Mutations in a minibinder against a HEPN AbiU2-like protein

The starting design was a helical minibinder of 69 residues, set against a largely helical surface of a HEPN AbiU2-like domain-containing protein from Alphaproteobacteria. All structures here, and all gains and losses in binding, were computed rather than measured.

Starting binder: MADEKKILRELRALGPFIDDAADHLKRTGNNEALKRYLKALEEKKKEYPGTEAGKLIAKYIEIIKEALK

Target: MTKGQFEDIETTHGHEEKLREESMALVRAAPEMARRLEMIQKLMSLIFVYTIDHKSQSEDENTMQMLGVRLFNAASSGIKLALSGYYQTAFHQARDILEVGYLMDYFRTSPAQRSVWMKADRKERREKFDPVKIRIALDARDGDTTKKRAEEYNKLSELASHANYGGFRLTSRGQFAELGPFVDGKFLIAWLEEMVLRLGPTAVMYANQFPNADPQLVHFFQEVGTELVEGYMRKRPSEGA

Backbone model:
Amino acid sequence: MTKGQFEDIETTHGHEEKLREESMALVRAAPEMARRLEMIQKLMSLIFVYTIDHKSQSEDENTMQMLGVRLFNAASSGIKLALSGYYQTAFHQARDILEVGYLMDYFRTSPAQRSVWMKADRKERREKFDPVKIRIALDARDGDTTKKRAEEYNKLSELASHANYGGFRLTSRGQFAELGPFVDGKFLIAWLEEMVLRLGPTAVMYANQFPNADPQLVHFFQEVGTELVEGYMRKRPSEGA
Amino acid sequence: MADEKKILRELRALGPFIDDAADHLKRTGNNEALKRYLKALEEKKKEYPGTEAGKLIAKYIEIIKEALK
Repeated sequence: MTKGQFEDIETTHGHEEKLREESMALVRAAPEMARRLEMIQKLMSLIFVYTIDHKSQSEDENTMQMLGVRLFNAASSGIKLALSGYYQTAFHQARDILEVGYLMDYFRTSPAQRSVWMKADRKERREKFDPVKIRIALDARDGDTTKKRAEEYNKLSELASHANYGGFRLTSRGQFAELGPFVDGKFLIAWLEEMVLRLGPTAVMYANQFPNADPQLVHFFQEVGTELVEGYMRKRPSEGA
Repeated sequence: MADEKKILRELRALGPFIDDAADHLKRTGNNEALKRYLKALEEKKKEYPGTEAGKLIAKYIEIIKEALK
């Protein structure tokens, strides 16, 4: 490599591994981070069971298992990106999981549309199953006039995939943009929280589609519920008020 | 308030989970988990009277109560 230029990909991978080790040291020192990373790993194992170990019983199950592959790969790559210090691209994976979650939620209550989707060509998928149209259909199903799904998607898209000021913040330390990855504990915990928020409900919904899922799902409903419903929402005991 | 915006975002993410959890837990007879969710939601609702977050929590409470019948 010439002096003063980008070195090579092996040097880049070495740097990424050093940052991953620094990130893991933060995770081990922070029980909240460790708990969330462990939850993500457990949810990935759940997806693995129903995507790889589960023998498809129909074309419908096989097609849903393709969404399971997408979920697993987004979670796995997201972990690698976040631990290596690539926060904007790690949030892109959380957004992809959100999109898959909306699609699966739509199919949950509209199974005829799942069959249409499976047979759709590129044009029909664009016309009927565009992410905006899926969100509109879900809002109509739920009687939601506040467009909260669009708000959630747009906020995550601003952080993850758009070249805008919000996205540039995830590639910046202080007031200056940085070339390449860096370790930031606040961005790391924010990503861990977002990934659990997006992966938890989606992984359980995915597994719930399979006929032999019920015994394993009791455990995951309780663990996800502890993290999301009880852990985030439970009021702390009053300290003397 | 900034606190309500944060909780509202988290509450919105829970919608599909609450539906699936209620259905699954009812089918398996695991009423203790549903009662814990109900208790947590009822306690949290007290923090957001008359707000959008409070209304959404109330909706989830109703789903859980229906599953407990």

The binder's first helix paired Arg9 with target Glu152 and Glu194. Phe17, in the following loop, lay against target Pro201, Phe221, Gly225 and Val229. The second helix anchored Asp19 and Asp20 to target Arg108, and the third ran along the target from Phe221 to Met233. Below, mutations are always in the binder, and residues numbered above 69 are always the target's. Each mutant was built on and compared with the template, the best design up to that point.

The first mutant, Glu10Arg + Tyr37Phe, changed a first-helix glutamate resting on target Tyr232 and a third-helix tyrosine that touched Gly225 and Val229 and hydrogen-bonded to the Phe221 backbone. The pair was predicted to improve binding and became the template. In a shifted pose, Arg10 lay along Leu197 and Leu228 and hydrogen-bonded to the latter's backbone, while Phe37 stayed on Gly225. Arginine's long stem and donor tip may have suited this patch, though neither mutation was tested alone.

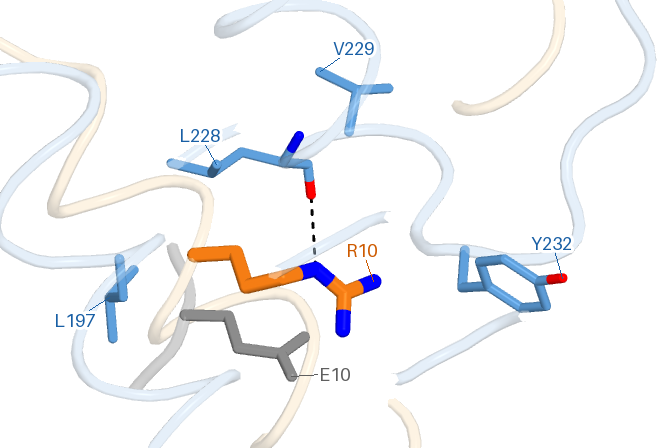
Glu10Arg near target Leu197, Leu228 and Tyr232, with the old side chain gray, the new one orange and target residues blue. Here and below, any dashes link polar atoms that lie close in one sampled model; some don't hold up in repeat predictions, and the text doesn't count them.

Phe17Tyr + Arg36Thr altered the loop phenylalanine, then nestled among target Pro201, Val204, Phe221, Val224 and Gly225, and a third-helix arginine that grazed His219 and Gln222. Predicted binding was greatly impaired. Thr36 rested on Gln222, but Tyr17 lost Phe221 and Gly225, suggesting that a hydroxyl fitted poorly in this nonpolar site.

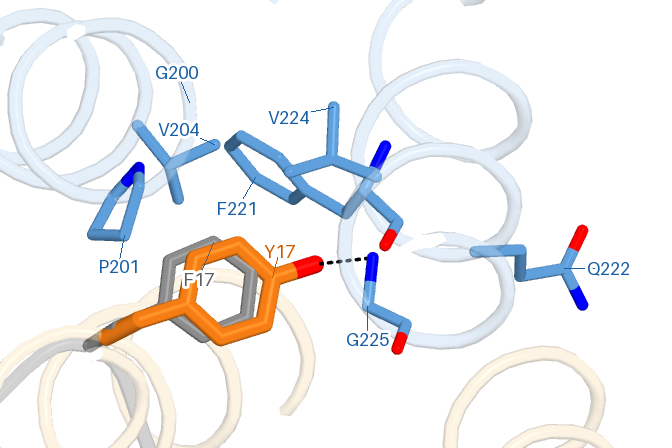
Phe17Tyr among target Pro201, Val204, Phe221 and Val224.

In Arg9Glu + Arg36Val, binder Arg36, with its light contacts, was replaced along with the arginine that bridged target Glu152 and Glu194. This was predicted to impair binding severely, and the binder could not be placed reliably. Putting a negative charge beside two glutamates was the likeliest cause, despite the nearby Lys155 and Arg198.

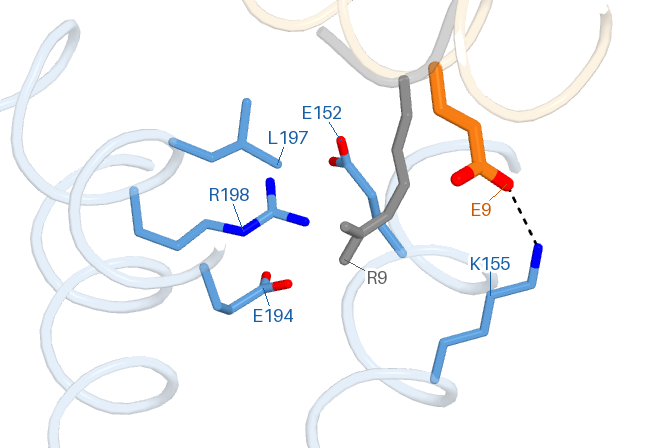
Arg9Glu and target Glu152, Lys155, Glu194 and Arg198.

Ile7Met + Leu56Ile exchanged a first-helix isoleucine on target Val229 and a fourth-helix leucine with no lasting target contact. The mutant was predicted to improve binding greatly, and both mutations were carried forward. Met7 only brushed Leu228, Val229 and Tyr232, and Ile56 stayed off the interface. Elsewhere, binder Arg10 reached Tyr232 while nearing the target's own Arg36, and binder Arg27 hydrogen-bonded to the Asn208 backbone. These modest changes did not readily explain so large a gain.

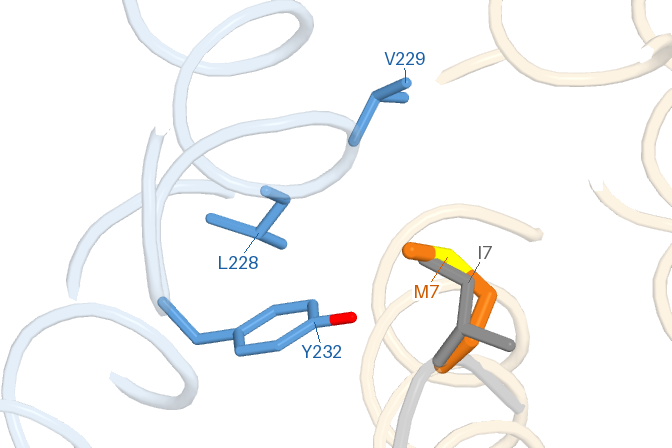
Ile7Met beside target Leu228, Val229 and Tyr232.

Ala40Gly + Lys44Asn fell in the third helix, where the alanine skimmed target Thr226, Val229 and Glu230 and the lysine leaned on Val229. A large impairment of binding was predicted. Asn44 contacted Met233 and hydrogen-bonded to its backbone, but the binder moved, and its Asp19 lost the salt bridge to Arg108. Both new residues favor helices less than those they replaced, which may have loosened this segment.

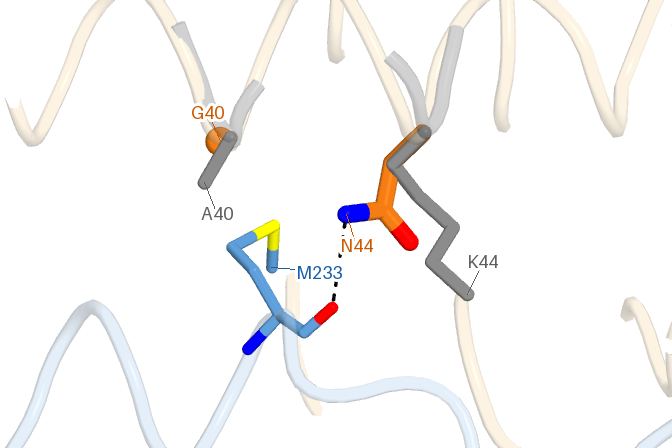
Lys44Asn and Ala40Gly near target Met233, with the old binder laid onto the new pose.

Arg36Asp + Ala40Leu changed the same alanine and the arginine at the fringe of target His219 and Gln222. It was predicted to impair binding. Leu40 made firmer contact with Thr226, Val229 and Glu230, yet binder Arg10 left Tyr232 and Arg27 lost its bond to Asn208. The added bulk may have unsettled the fit, or aspartate may have been ill suited to an acidic target helix.

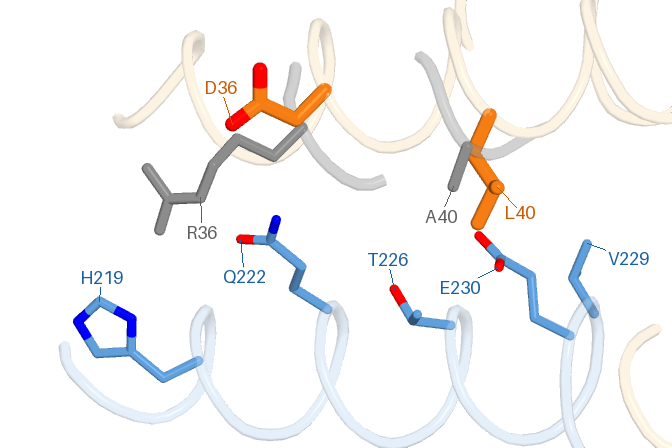
Ala40Leu and Arg36Asp opposite target Gln222, Thr226, Val229 and Glu230.

His24Leu + Phe37His replaced a second-helix histidine, which hydrogen-bonded to target Asn208 and lay on Leu217, Val218 and Phe221, and the phenylalanine on Gln222 and Gly225. Binding was predicted to be much impaired. Leu24 kept Val218 and Phe221 but could not make the hydrogen bond, and His37 made only glancing contact with Gly225 and Thr226. Either loss could have been responsible.

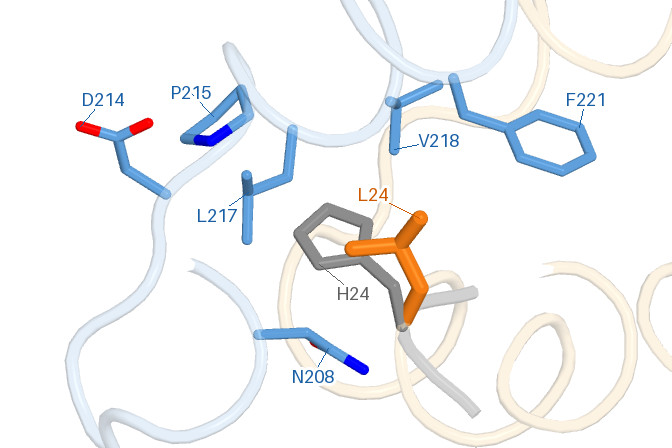
His24Leu with target Asn208, Leu217, Val218 and Phe221.

Phe37Asp + Tyr48Leu again took the ring from target Gln222 and Gly225, together with a loop tyrosine that just reached Tyr232. The pair was predicted to impair binding heavily, and no dependable pose emerged. A charged group was probably costly to bury where an aromatic ring had covered the target helix.

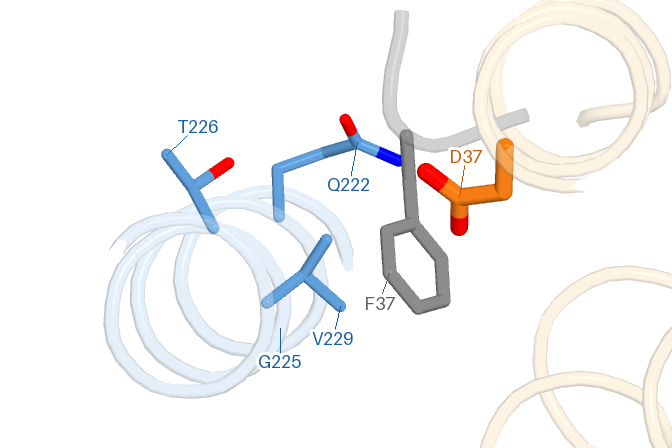
Phe37Asp and target Gln222, Gly225, Thr226 and Val229.

Ala21Met + Leu41Phe enlarged a second-helix alanine on target Phe221 and a third-helix leucine that scarcely met Val229. Predicted binding improved, making this the template. Met21 spanned Phe221 and Gln222, and Phe41 settled against Val229 and Met233, so the larger side chains plausibly filled spare room. The pose also shifted: binder Arg10 and Leu14 left Leu228, with Arg10 now bonding to the Tyr232 backbone and Leu14 resting against that residue.

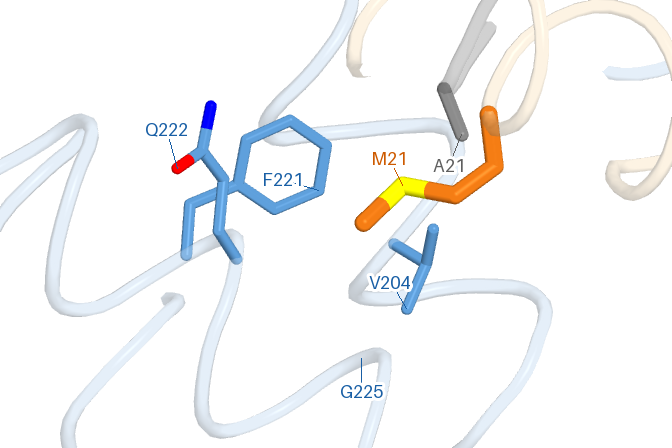
Ala21Met near target Val204, Phe221, Gln222 and Gly225.

Asp19Val + His24Asn changed two second-helix residues, an aspartate by then without a steady partner and the histidine, now lying on target Phe221 and Gln222 and hydrogen-bonded to the latter. This was predicted to impair binding. Val19 grazed Arg108, while Asn24 kept the hydrogen bond and Phe221 but no longer packed against Gln222. Together with the leucine mutant, this hinted that position 24 benefited from both a ring and polarity.

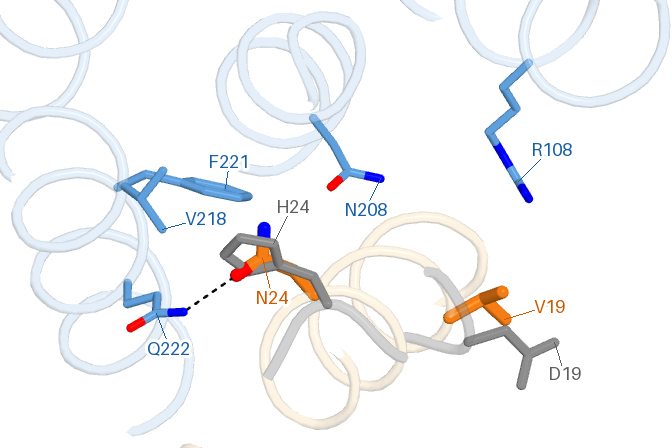
His24Asn and Asp19Val with target Arg108, Phe221 and Gln222.

Phe17Tyr + Glu47Asp revisited the loop phenylalanine, now on target Pro201, Val204, Leu228 and Val229, and shortened a third-helix glutamate at the edge of Lys235. The prediction was for impaired binding. Asp47 remained marginal, whereas Tyr17 lost Val229. Tyrosine had thus shed nonpolar contact in both poses, supporting a preference for phenylalanine.

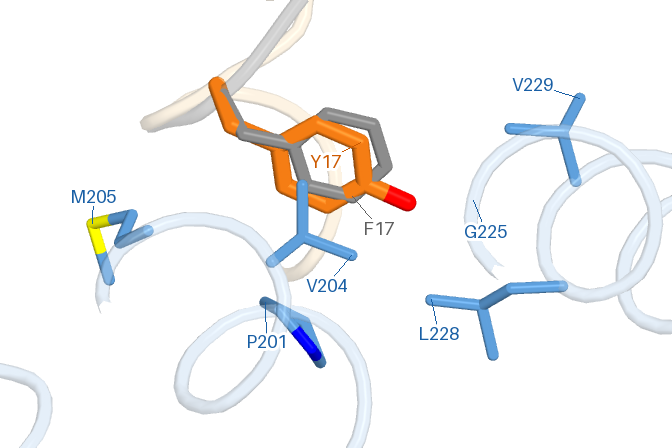
Phe17Tyr among target Pro201, Val204, Leu228 and Val229.

Arg9Ile + Arg10Phe replaced neighboring arginines, one bridging target Glu152 and Glu194 and the other bonded to the Tyr232 backbone. It was predicted to impair binding sharply. Ile9 still touched Glu152 and Leu197, and Phe10 spread across Leu197, Pro201, Leu228, Tyr232 and Met233. That broad nonpolar contact apparently could not repay the lost salt bridges and hydrogen bond.

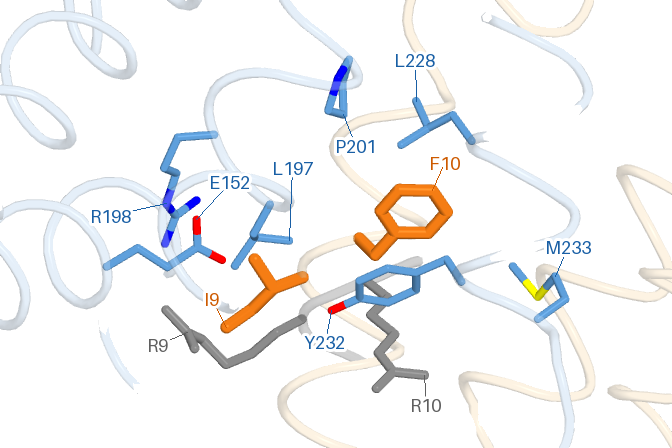
Arg10Phe and Arg9Ile with target Glu152, Leu197, Leu228 and Tyr232.

Leu14His + Met21Leu altered the first-helix leucine on target Tyr232 and the methionine on Phe221 and Gln222. Modelled binding was strongly impaired. His14 stayed on Tyr232, but binder Arg10 lost its hydrogen bond there, and Leu21 touched Gly225 in place of the methionine's partners. A polar ring in a nonpolar spot, the shorter reach of leucine, or both may have been to blame.

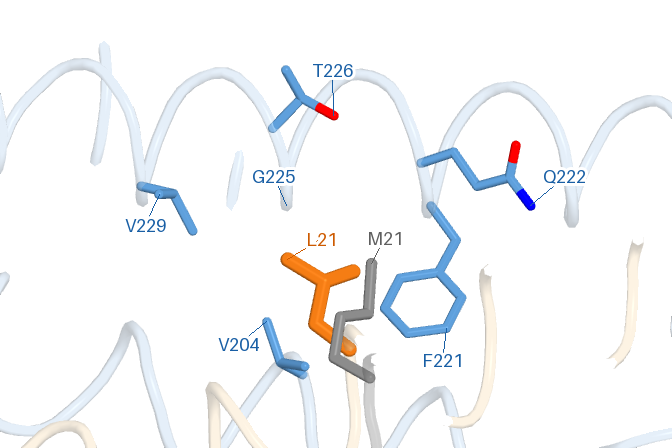
Met21Leu beside target Phe221, Gln222 and Gly225.

In Met7Lys + Arg12Gly, the outgoing first-helix residues had rested on target Met233 and Lys148, respectively. The mutations were predicted to impair binding greatly. Lys7 moved to Gly231 and Tyr232, Gly12 had no stable contact, and in the altered pose binder Arg9 lost its bridge to Glu194. Glycine may have weakened the helix, while lysine brought charge to a nonpolar contact.

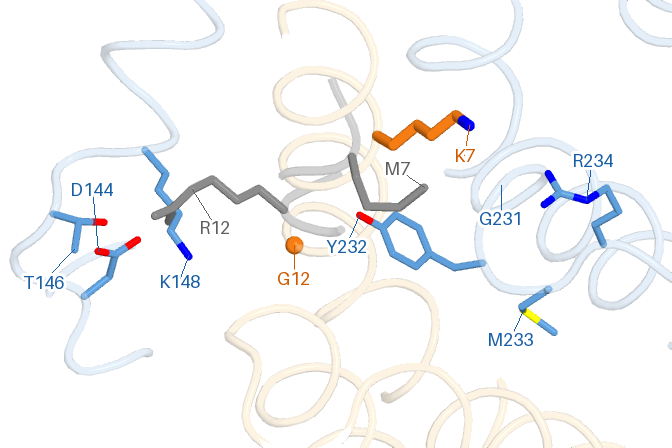
Met7Lys and Arg12Gly with target Lys148, Gly231, Tyr232 and Met233.

Arg36Tyr + Lys44Leu removed two third-helix charges. In this template the arginine bridged target Glu223 and Glu230, and the lysine lay on Met233 and bonded to its backbone. Binding was predicted to be severely impaired. The binder shifted, leaving Tyr36 on Gln222 and Leu44 on Val229, which suggested that the lost polar links had helped hold the pose.

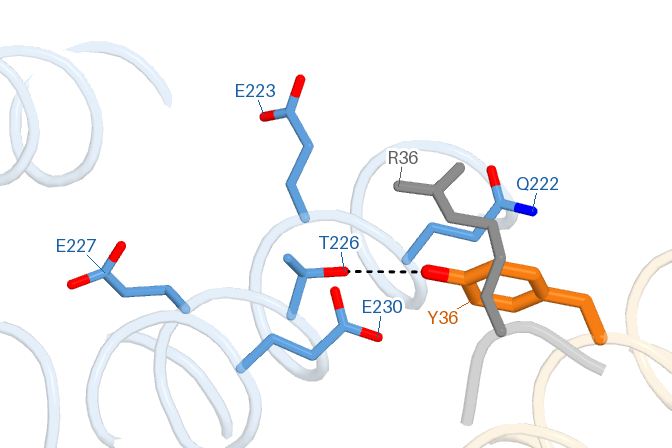
Arg36Tyr opposite target Gln222, Glu223, Thr226 and Glu230.

The best design overall carried Ile7Met + Glu10Arg + Ala21Met + Tyr37Phe + Leu41Phe + Leu56Ile. Together these were predicted to improve binding greatly over the start, and the interface was modelled with confidence.

Final binder: MADEKKMLRRLRALGPFIDDMADHLKRTGNNEALKRFLKAFEEKKKEYPGTEAGKIIAKYIEIIKEALK

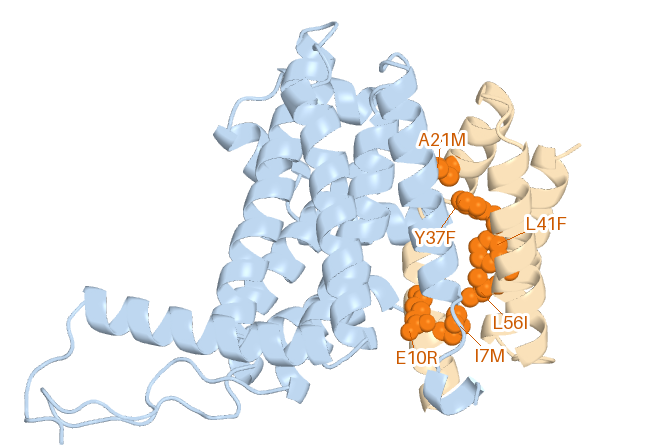
The whole final complex, with the target pale blue, the binder pale orange and side chains that differ from the start as orange spheres.

Because mutations came in pairs, the preferences at single positions remain inferences. The predictions favored a nonpolar center: binder Phe17 against target Pro201, Val204, Leu228 and Val229, a long Met21 reaching Phe221 and Gln222, aromatic Phe37 and Phe41 along Thr226, Val229 and Met233, and Met7 and Leu14 against Met233 and Tyr232. Around it they favored polar anchors, with binder Arg9 at Glu152 and Glu194, Asp20 at Arg108, His24 at Gln222, Arg36 at Glu223 and Glu230, and Arg10 and Lys44 donating hydrogen bonds to the backbone of Tyr232 and Met233. They weighed against acidic or nonpolar replacements for the basic anchors, glycine in the contacting helices, tyrosine at position 17, and polar or charged side chains at positions 7, 14 and 37.